The target is holo-[acyl-carrier-protein] synthase from Orientia tsutsugamushi.

Target sequence: MIYGIGTDIIHIPRIEQLINKYSTKFINRILGKNEITIYQSLSIKQQTNFVAKRFAGKESVAKAIGTGITSSLLLRDIEILNNNLGKPIVYIPNAAKILLNNIKLTEYKIDISLSDDYPLAIAFTVISASI

Starting nanobody, numbered sequentially along the chain: EVQVVESGGGLVQPGGSLRLSCAASGFISPNDVVFIAWYRQAPGNQHERVAIITTLGNAVYPDSVKGRFTISRDNAKNTGYLQMNSLKSEDTAVYYCARKIIDAPKFSETDYWGQGTQVTVSS

Predicted starting complex, target first:
Amino acid sequence: MIYGIGTDIIHIPRIEQLINKYSTKFINRILGKNEITIYQSLSIKQQTNFVAKRFAGKESVAKAIGTGITSSLLLRDIEILNNNLGKPIVYIPNAAKILLNNIKLTEYKIDISLSDDYPLAIAFTVISASI
Amino acid sequence: EVQVVESGGGLVQPGGSLRLSCAASGFISPNDVVFIAWYRQAPGNQHERVAIITTLGNAVYPDSVKGRFTISRDNAKNTGYLQMNSLKSEDTAVYYCARKIIDAPKFSETDYWGQGTQVTVSS
């Protein structure tokens, strides 16, 4: 059963401008600690793309949950990491897990797809019941 | 349970090289996110991270070792490596391998540390 979907599209040059202007202040608002480790390992050109995909991805996750980004669900609280096979994996904070549990969604799966083709980055999130 | 064992430490003269190995045993799911890091601790000092390799295969180093140390990983052997070149006396420390495993089903983090291997740089 599909409980929710979320999509988001972001303009990569917009992210580039924000990184150039605000540097670490902007990055710390968007990325969690494990994502910052990855970000620091990337070339400057790759960093913009990474942040744009995470921005779109986290917006799409929040839309699929049904709340959007709020004061209790910040962008940096959601982490999107790649496993050893390169698949994107979504980590949501305990507050979001509690929200899903309160609507009786206790066995769920969050799947995400990220794509980019300059100047756009796109994300799609599906929340489904685990069998 | 994941277990971590370091090897390759020893005594070396200034300017010398050592290669440390970080073997892991136990099951690690292909879906887990695994960062590999090397830390060192000299007597009286706090732990210093000297290298970390990401899931993308890229590495981060502090200025103290950049250009001299190289971290790598071999996922098939479940082993990480730290190549240390141009060693200095201030590199003398116990070196620890740490593995950060982020368990995707639970979205939880567990750090696994080895016992450490001594590196001594002296004439």

All structures and binding effects described here are computed predictions, not measurements.

## Round 1: Position 107

Problem: The binder's Phe107, in CDR3, rests against target Tyr91 and hydrogen-bonds to it through its backbone. Does glycine in place of Phe107 reduce predicted binding?

Solution: No, it greatly increases it, and this variant becomes the template, the design on which replacements build. Glycine only grazes Tyr91. Removing the ring may relieve crowding or let the loop bend more comfortably.

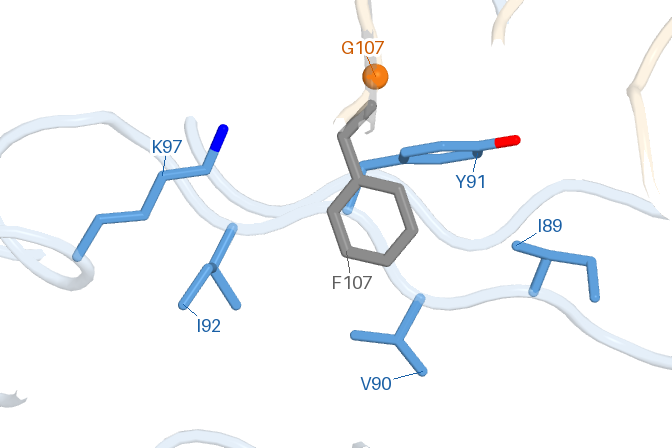
Glycine (orange) in place of Phe107 (gray), with target residues including Tyr91 and Lys97 in blue. These views use one predicted model apiece and draw its polar contacts as dashes; the text counts only contacts that most of the models share.

## Round 2: Position 31

Problem: Asn31, in the binder's CDR1, hydrogen-bonds to target Asn83. Would a variant with aspartate in place of Asn31 be expected to outcompete the template?

Solution: Plausibly not; they look evenly matched, and the template stays. Aspartate keeps the hydrogen bond, probably because it has nearly the same shape and reach.

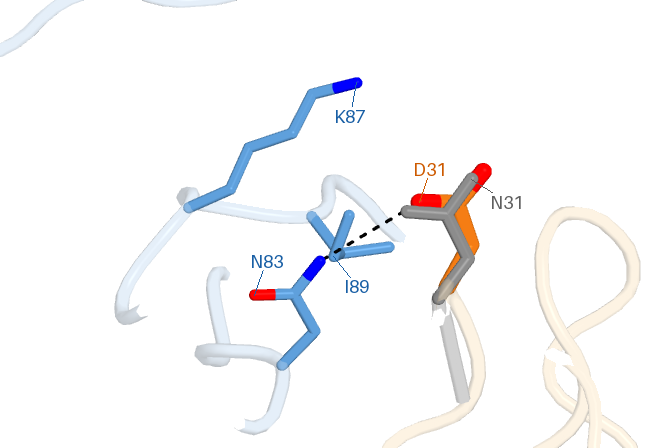
Aspartate in place of Asn31, with target Asn83, Lys87 and Ile89.

## Round 3: Position 31

Problem: How does tyrosine in place of Asn31, the partner of target Asn83, look for binding?

Solution: Poor; predicted binding deteriorates. Tyrosine leans on target Leu85 and makes no hydrogen bond to Asn83. A greasy contact apparently cannot stand in for the short polar link.

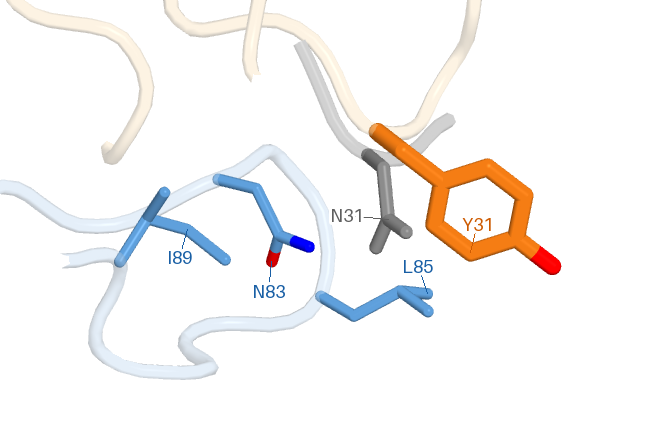
Tyrosine in place of Asn31, with target Asn83, Leu85 and Ile89.

## Round 4: Position 109

Problem: Glu109, in CDR3, forms a salt bridge with target Lys33 and a hydrogen bond with Asn34, but lies near the target's similarly charged Glu79. True or false: arginine in place of Glu109 would favor predicted binding.

Solution: False; it would strongly disfavor it. Arginine pairs with Glu79 and lies along target Tyr91, hydrogen-bonding to it. However, binder Phe35 and Ile52 lose contact with target Thr37, suggesting that the new pairing comes at the expense of the fit against that helix.

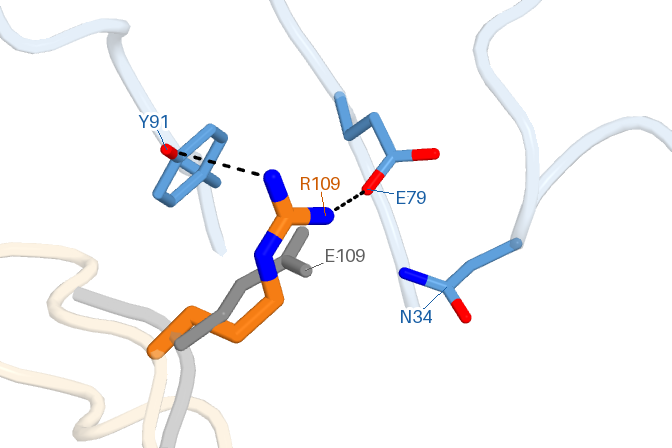
Arginine in place of Glu109, with target Asn34, Glu79 and Tyr91, and the old binder overlaid on the new pose.

## Round 5: Position 31

Problem: Does serine in place of Asn31, which hydrogen-bonds to target Asn83, reduce modelled binding?

Solution: Yes, it reduces it. Serine only brushes target Asn83 and Ile89, and binder Glu109 loses its salt bridge. Although polar, serine is probably too short to keep the hydrogen bond.

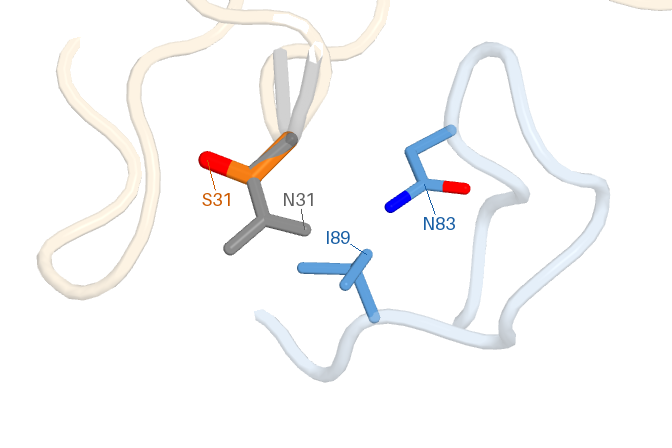
Serine in place of Asn31, with target Asn83 and Ile89.

## Round 6: Position 102

Problem: Ile102, in CDR3, sits against target Asn34 and Tyr91, with a backbone hydrogen bond to the latter. Would a variant with glutamine in place of Ile102 outcompete the template?

Solution: No, it is predicted to lose. Glutamine adds a hydrogen bond to Tyr91 but leaves Asn34, while binder Glu109 loses its links to target Lys33 and Asn34. A branched, nonpolar side chain seems to fill this space better.

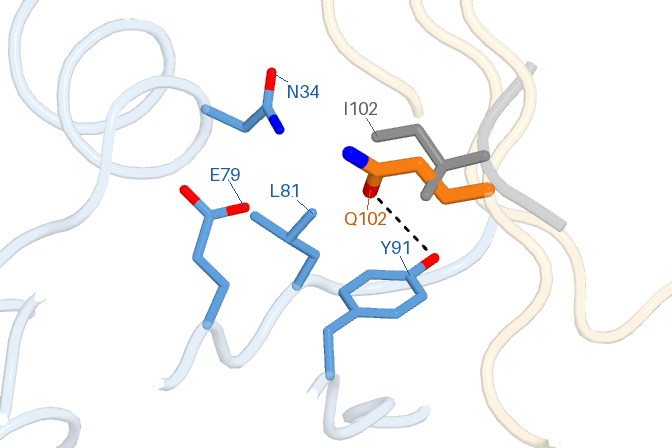
Glutamine in place of Ile102, with target Asn34, Glu79, Leu81 and Tyr91.

## Round 7: Position 107

Problem: The binder's Gly107 only skims target Tyr91. How does isoleucine in place of Gly107 look for binding?

Solution: Very poor; computed binding falls sharply. Isoleucine presses against Tyr91, but binder Ile102 and Lys106 lose their backbone hydrogen bonds to target Tyr91 and Lys97. As with phenylalanine, bulk here probably keeps the loop from settling.

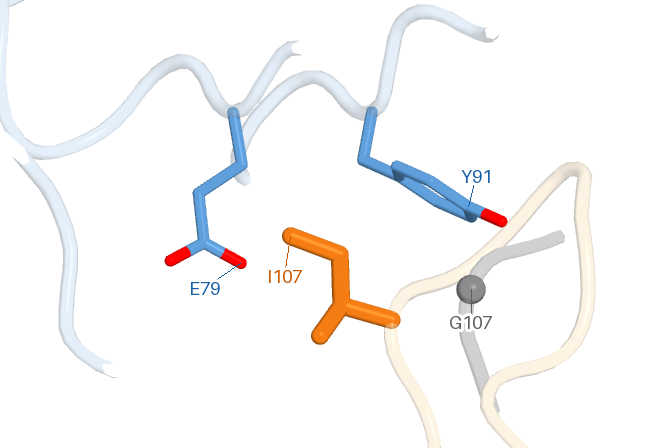
Isoleucine in place of Gly107, with target Glu79 and Tyr91.

## Round 8: Position 30

Problem: Pro30, in CDR1, makes glancing contact with target Asn83 and Asn84. True or false: arginine in place of Pro30 would favor predicted binding.

Solution: Probably false; it appears to disfavor it. Arginine's backbone hydrogen-bonds to Asn83, while its side chain finds no steady partner. The contacts do not explain the likely decline.

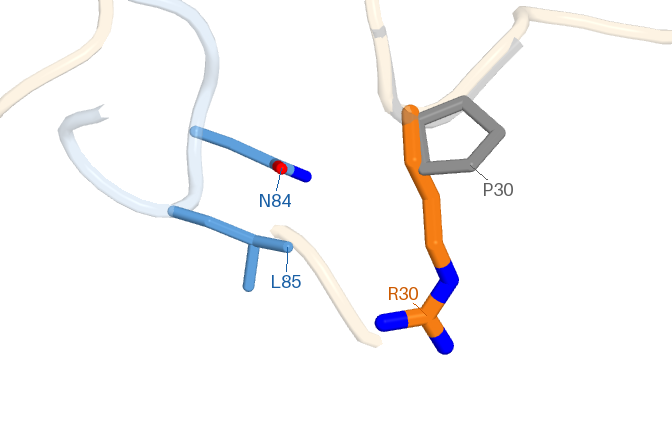
Arginine in place of Pro30, with target Asn84 and Leu85.

## Round 9: Positions 31 and 107

Problem: Binder Asn31 hydrogen-bonds to target Asn83, and binder Gly107 grazes target Tyr91. Does serine in place of Asn31, together with phenylalanine in place of Gly107, reduce predicted binding?

Solution: Yes, it reduces it greatly. The binder cannot be placed reliably, so its contacts cannot be read. The result agrees with the separate comparisons, which disfavor both residues.

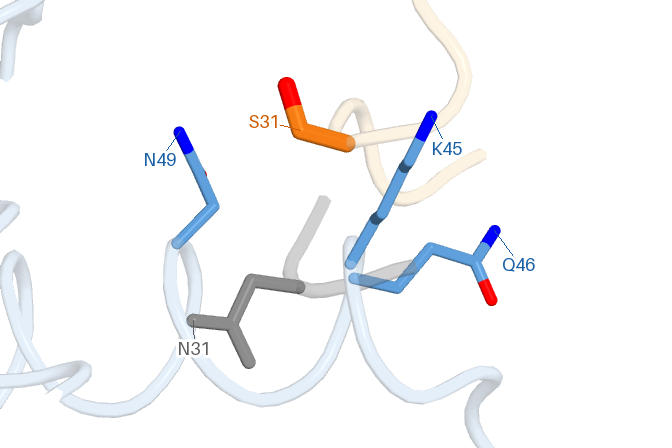
Serine in place of Asn31, with target Lys45, Gln46 and Asn49, and the old binder overlaid on the new pose.

## Round 10: Positions 32 and 103

Problem: Asp32, in CDR1, brushes target Asn83 and Asn84, and Asp103, in CDR3, brushes target Tyr91. Would a variant with glutamate in place of Asp32 and tyrosine in place of Asp103 outcompete the template?

Solution: No, the prediction is that it would lose. Both new residues touch the target only lightly. The contacts offer no clear cause, and neither replacement can be blamed alone.

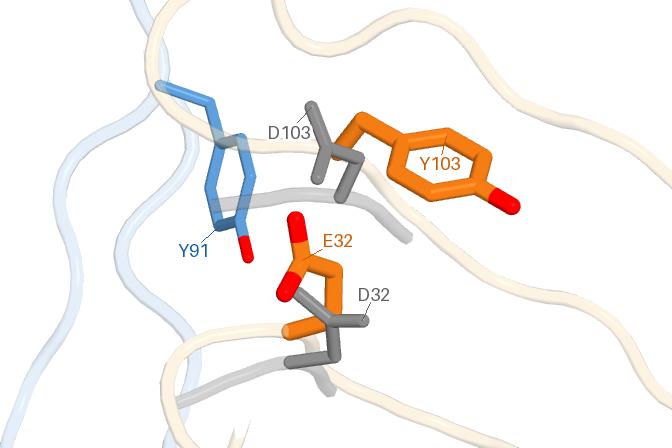
Glutamate in place of Asp32 and tyrosine in place of Asp103, with target Tyr91.

## Round 11: Positions 31 and 109

Problem: Binder Asn31 engages target Asn83, while binder Glu109 engages target Lys33 and Asn34. How does aspartate in place of Asn31, with arginine in place of Glu109, look for binding?

Solution: Very poor; predicted binding drops steeply. Aspartate bonds to Asn83 through its backbone. Arginine again turns to target Glu79 and Tyr91, and binder Phe35 again leaves target Thr37. Given Rounds 2 and 4, arginine is the likely cause.

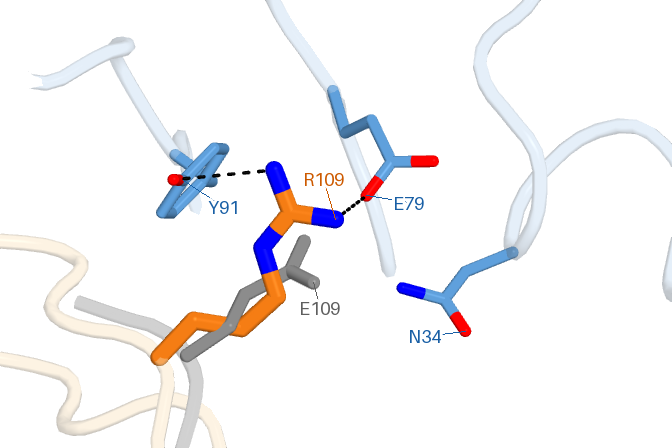
Arginine in place of Glu109, with target Asn34, Glu79 and Tyr91, and the old binder overlaid on the new pose.

## Round 12: Position 32

Problem: The binder's Asp32 scarcely reaches target Asn83 and Asn84. True or false: tyrosine in place of Asp32 would favor binding.

Solution: False; predicted binding is about the same, and the template stays. Tyrosine is just as loosely engaged, suggesting that this side chain contributes little to the interface.

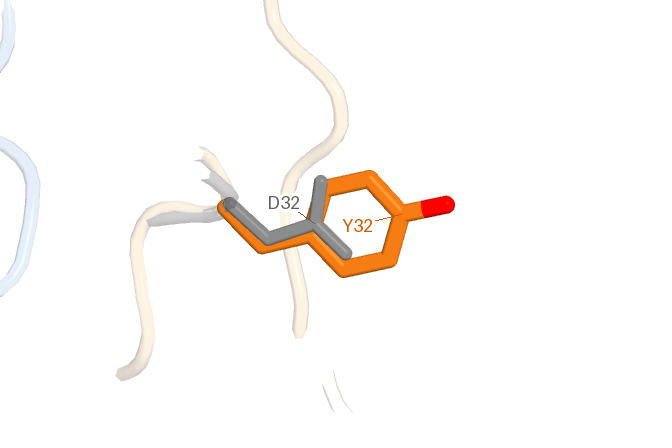
Tyrosine in place of Asp32, with no target residue near enough to draw.

## Round 13: Position 35

Problem: Phe35, in CDR1, covers Asn34, Thr37 and Ile38 on a target helix. Does tryptophan in place of Phe35 reduce binding?

Solution: No, predicted binding holds, and the template keeps phenylalanine. Tryptophan covers the same residues, while neighboring contacts are both gained and lost. Either aromatic ring seems to suit this helix face.

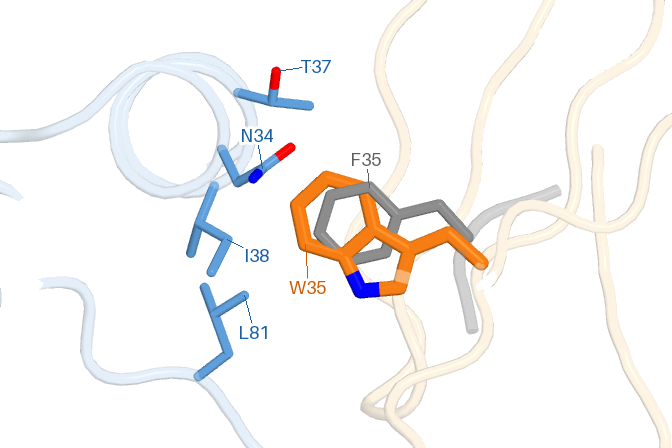
Tryptophan in place of Phe35, with target Asn34, Thr37, Ile38 and Leu81.

## Round 14: Positions 60 and 108

Problem: Val60, in CDR2, rests on target Gln40 and Ser41, while Ser108, in CDR3, has no lasting target contact. Would a variant with isoleucine in place of Val60 and threonine in place of Ser108 be expected to outcompete the template?

Solution: Yes, plausibly it would, and both replacements enter the template. Isoleucine keeps valine's contacts and also reaches target Thr37, while the binder's framework residues Arg73 and Asn75 engage target Asn84. Fuller coverage of the helix may explain the gain, but neither replacement is tested alone.

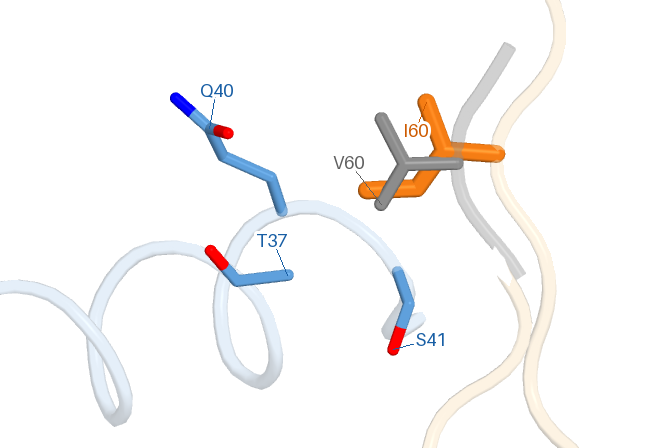
Isoleucine in place of Val60, with target Thr37, Gln40 and Ser41.

## Round 15: Position 31

Problem: In the updated template, Asn31 still hydrogen-bonds to target Asn83. How does aspartate in place of Asn31 look for binding now?

Solution: Unremarkable, with predicted binding essentially unchanged, so asparagine stays. The hydrogen bond again survives, suggesting that reach matters more than charge here.

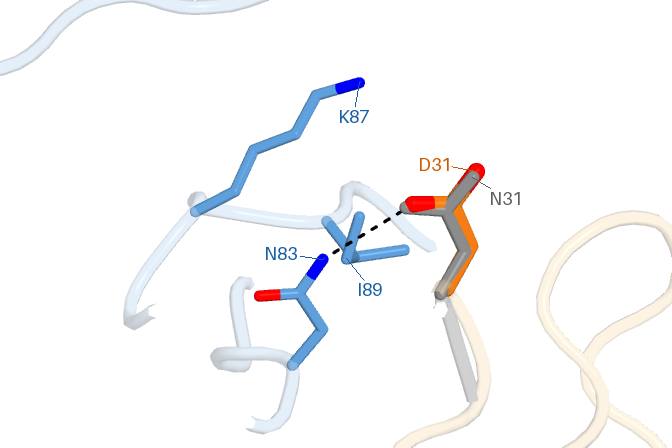
Aspartate in place of Asn31, with target Asn83, Lys87 and Ile89.

## Round 16: Position 56

Problem: Leu56, in CDR2, lies against target Asn82. True or false: asparagine in place of Leu56 would favor modelled binding.

Solution: False; it would disfavor it. Asparagine still meets Asn82, but binder Phe35 and Ile102 leave target Asn34, and binder Arg73 loses its bond to target Asn84. Burying an amide without a hydrogen bond may cost more than burying leucine.

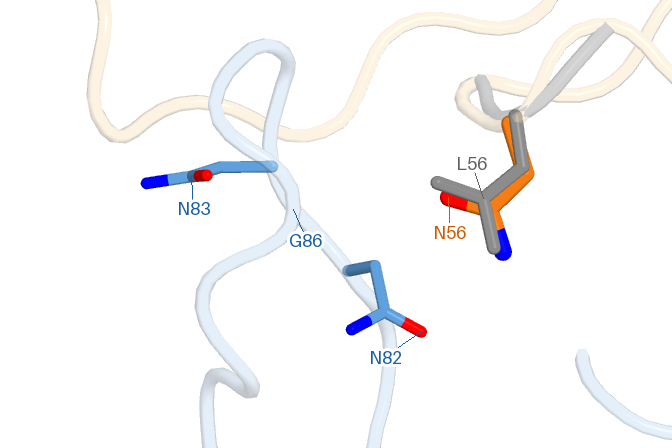
Asparagine in place of Leu56, with target Asn82, Asn83 and Gly86.

## Round 17: Position 105

Problem: Pro105, in CDR3, lightly touches target Tyr91. Does asparagine in place of Pro105 reduce predicted binding?

Solution: No, it increases it, and asparagine joins the template. It only grazes target Lys97, but the loop's contacts shift. Binder Ile102 gains target Leu81 while losing its backbone bond to Tyr91, binder Ala104 settles on Tyr91, and the backbone of binder Lys106 switches from target Lys97 to Asn94. Releasing proline's constraint plausibly allows a better fit.

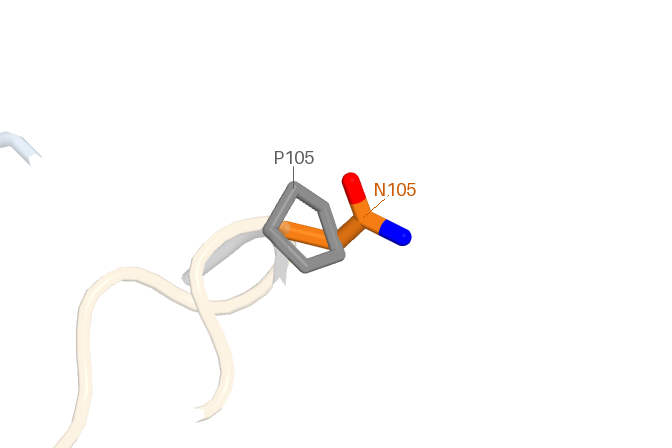
Asparagine in place of Pro105, with no target residue near enough to draw.

## Round 18: Position 106

Problem: Lys106, in CDR3, hydrogen-bonds through its backbone to target Asn94. Would a variant with glutamine in place of Lys106 outcompete the template?

Solution: Plausibly not; they are predicted to be evenly matched, so lysine stays. The bond persists, presumably because it does not depend on the side chain.

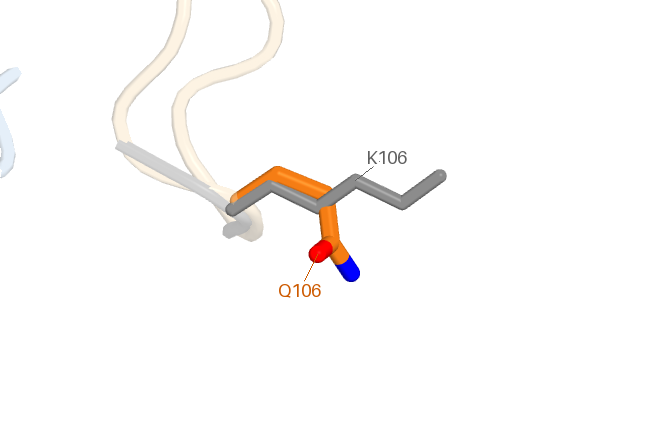
Glutamine in place of Lys106, with no target residue near enough to draw.

## What the predictions favor

The best design carries Ile60, Asn105, Gly107 and Thr108. It is predicted to bind far better than the start, with a confidently modelled interface.

Final sequence: EVQVVESGGGLVQPGGSLRLSCAASGFISPNDVVFIAWYRQAPGNQHERVAIITTLGNAIYPDSVKGRFTISRDNAKNTGYLQMNSLKSEDTAVYYCARKIIDANKGTETDYWGQGTQVTVSS

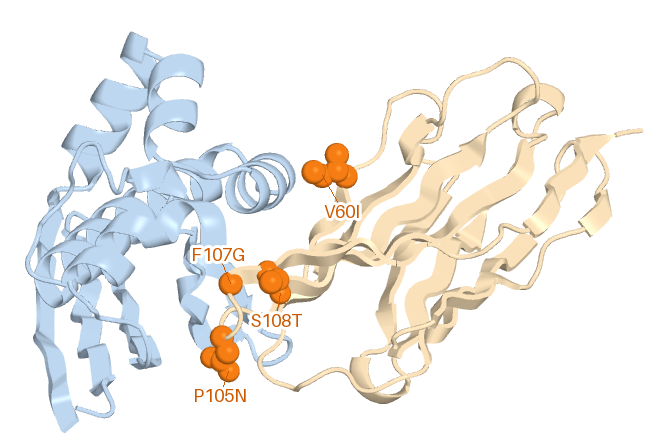
The whole final complex, with the target pale blue, the binder pale orange and side chains that differ from the start as orange spheres.

Against the target helix bearing Asn34, Thr37, Ile38 and Ser41, the predictions favor an aromatic ring at binder position 35 and isoleucine at 60, the latter tested only alongside Thr108. Around target Asn82 to Asn84, they favor asparagine or aspartate at binder position 31 and leucine over asparagine at 56, with binder Thr55 and Arg73 supplying further hydrogen bonds.

Near target Leu81, Tyr91 and Asn94, they favor a CDR3 with nonpolar isoleucine at 102, glutamate at 109, glycine at 107 and asparagine over proline at 105, the last two probably for the loop shapes they allow. Binder positions 32 and 106 tolerate the single replacements tried.

The predictions argue against bulk at 107, arginine at 109, glutamine at 102, serine or tyrosine at 31 and probably arginine at 30. On this target, a new local contact seems to be worth less than the fit of the loops around it.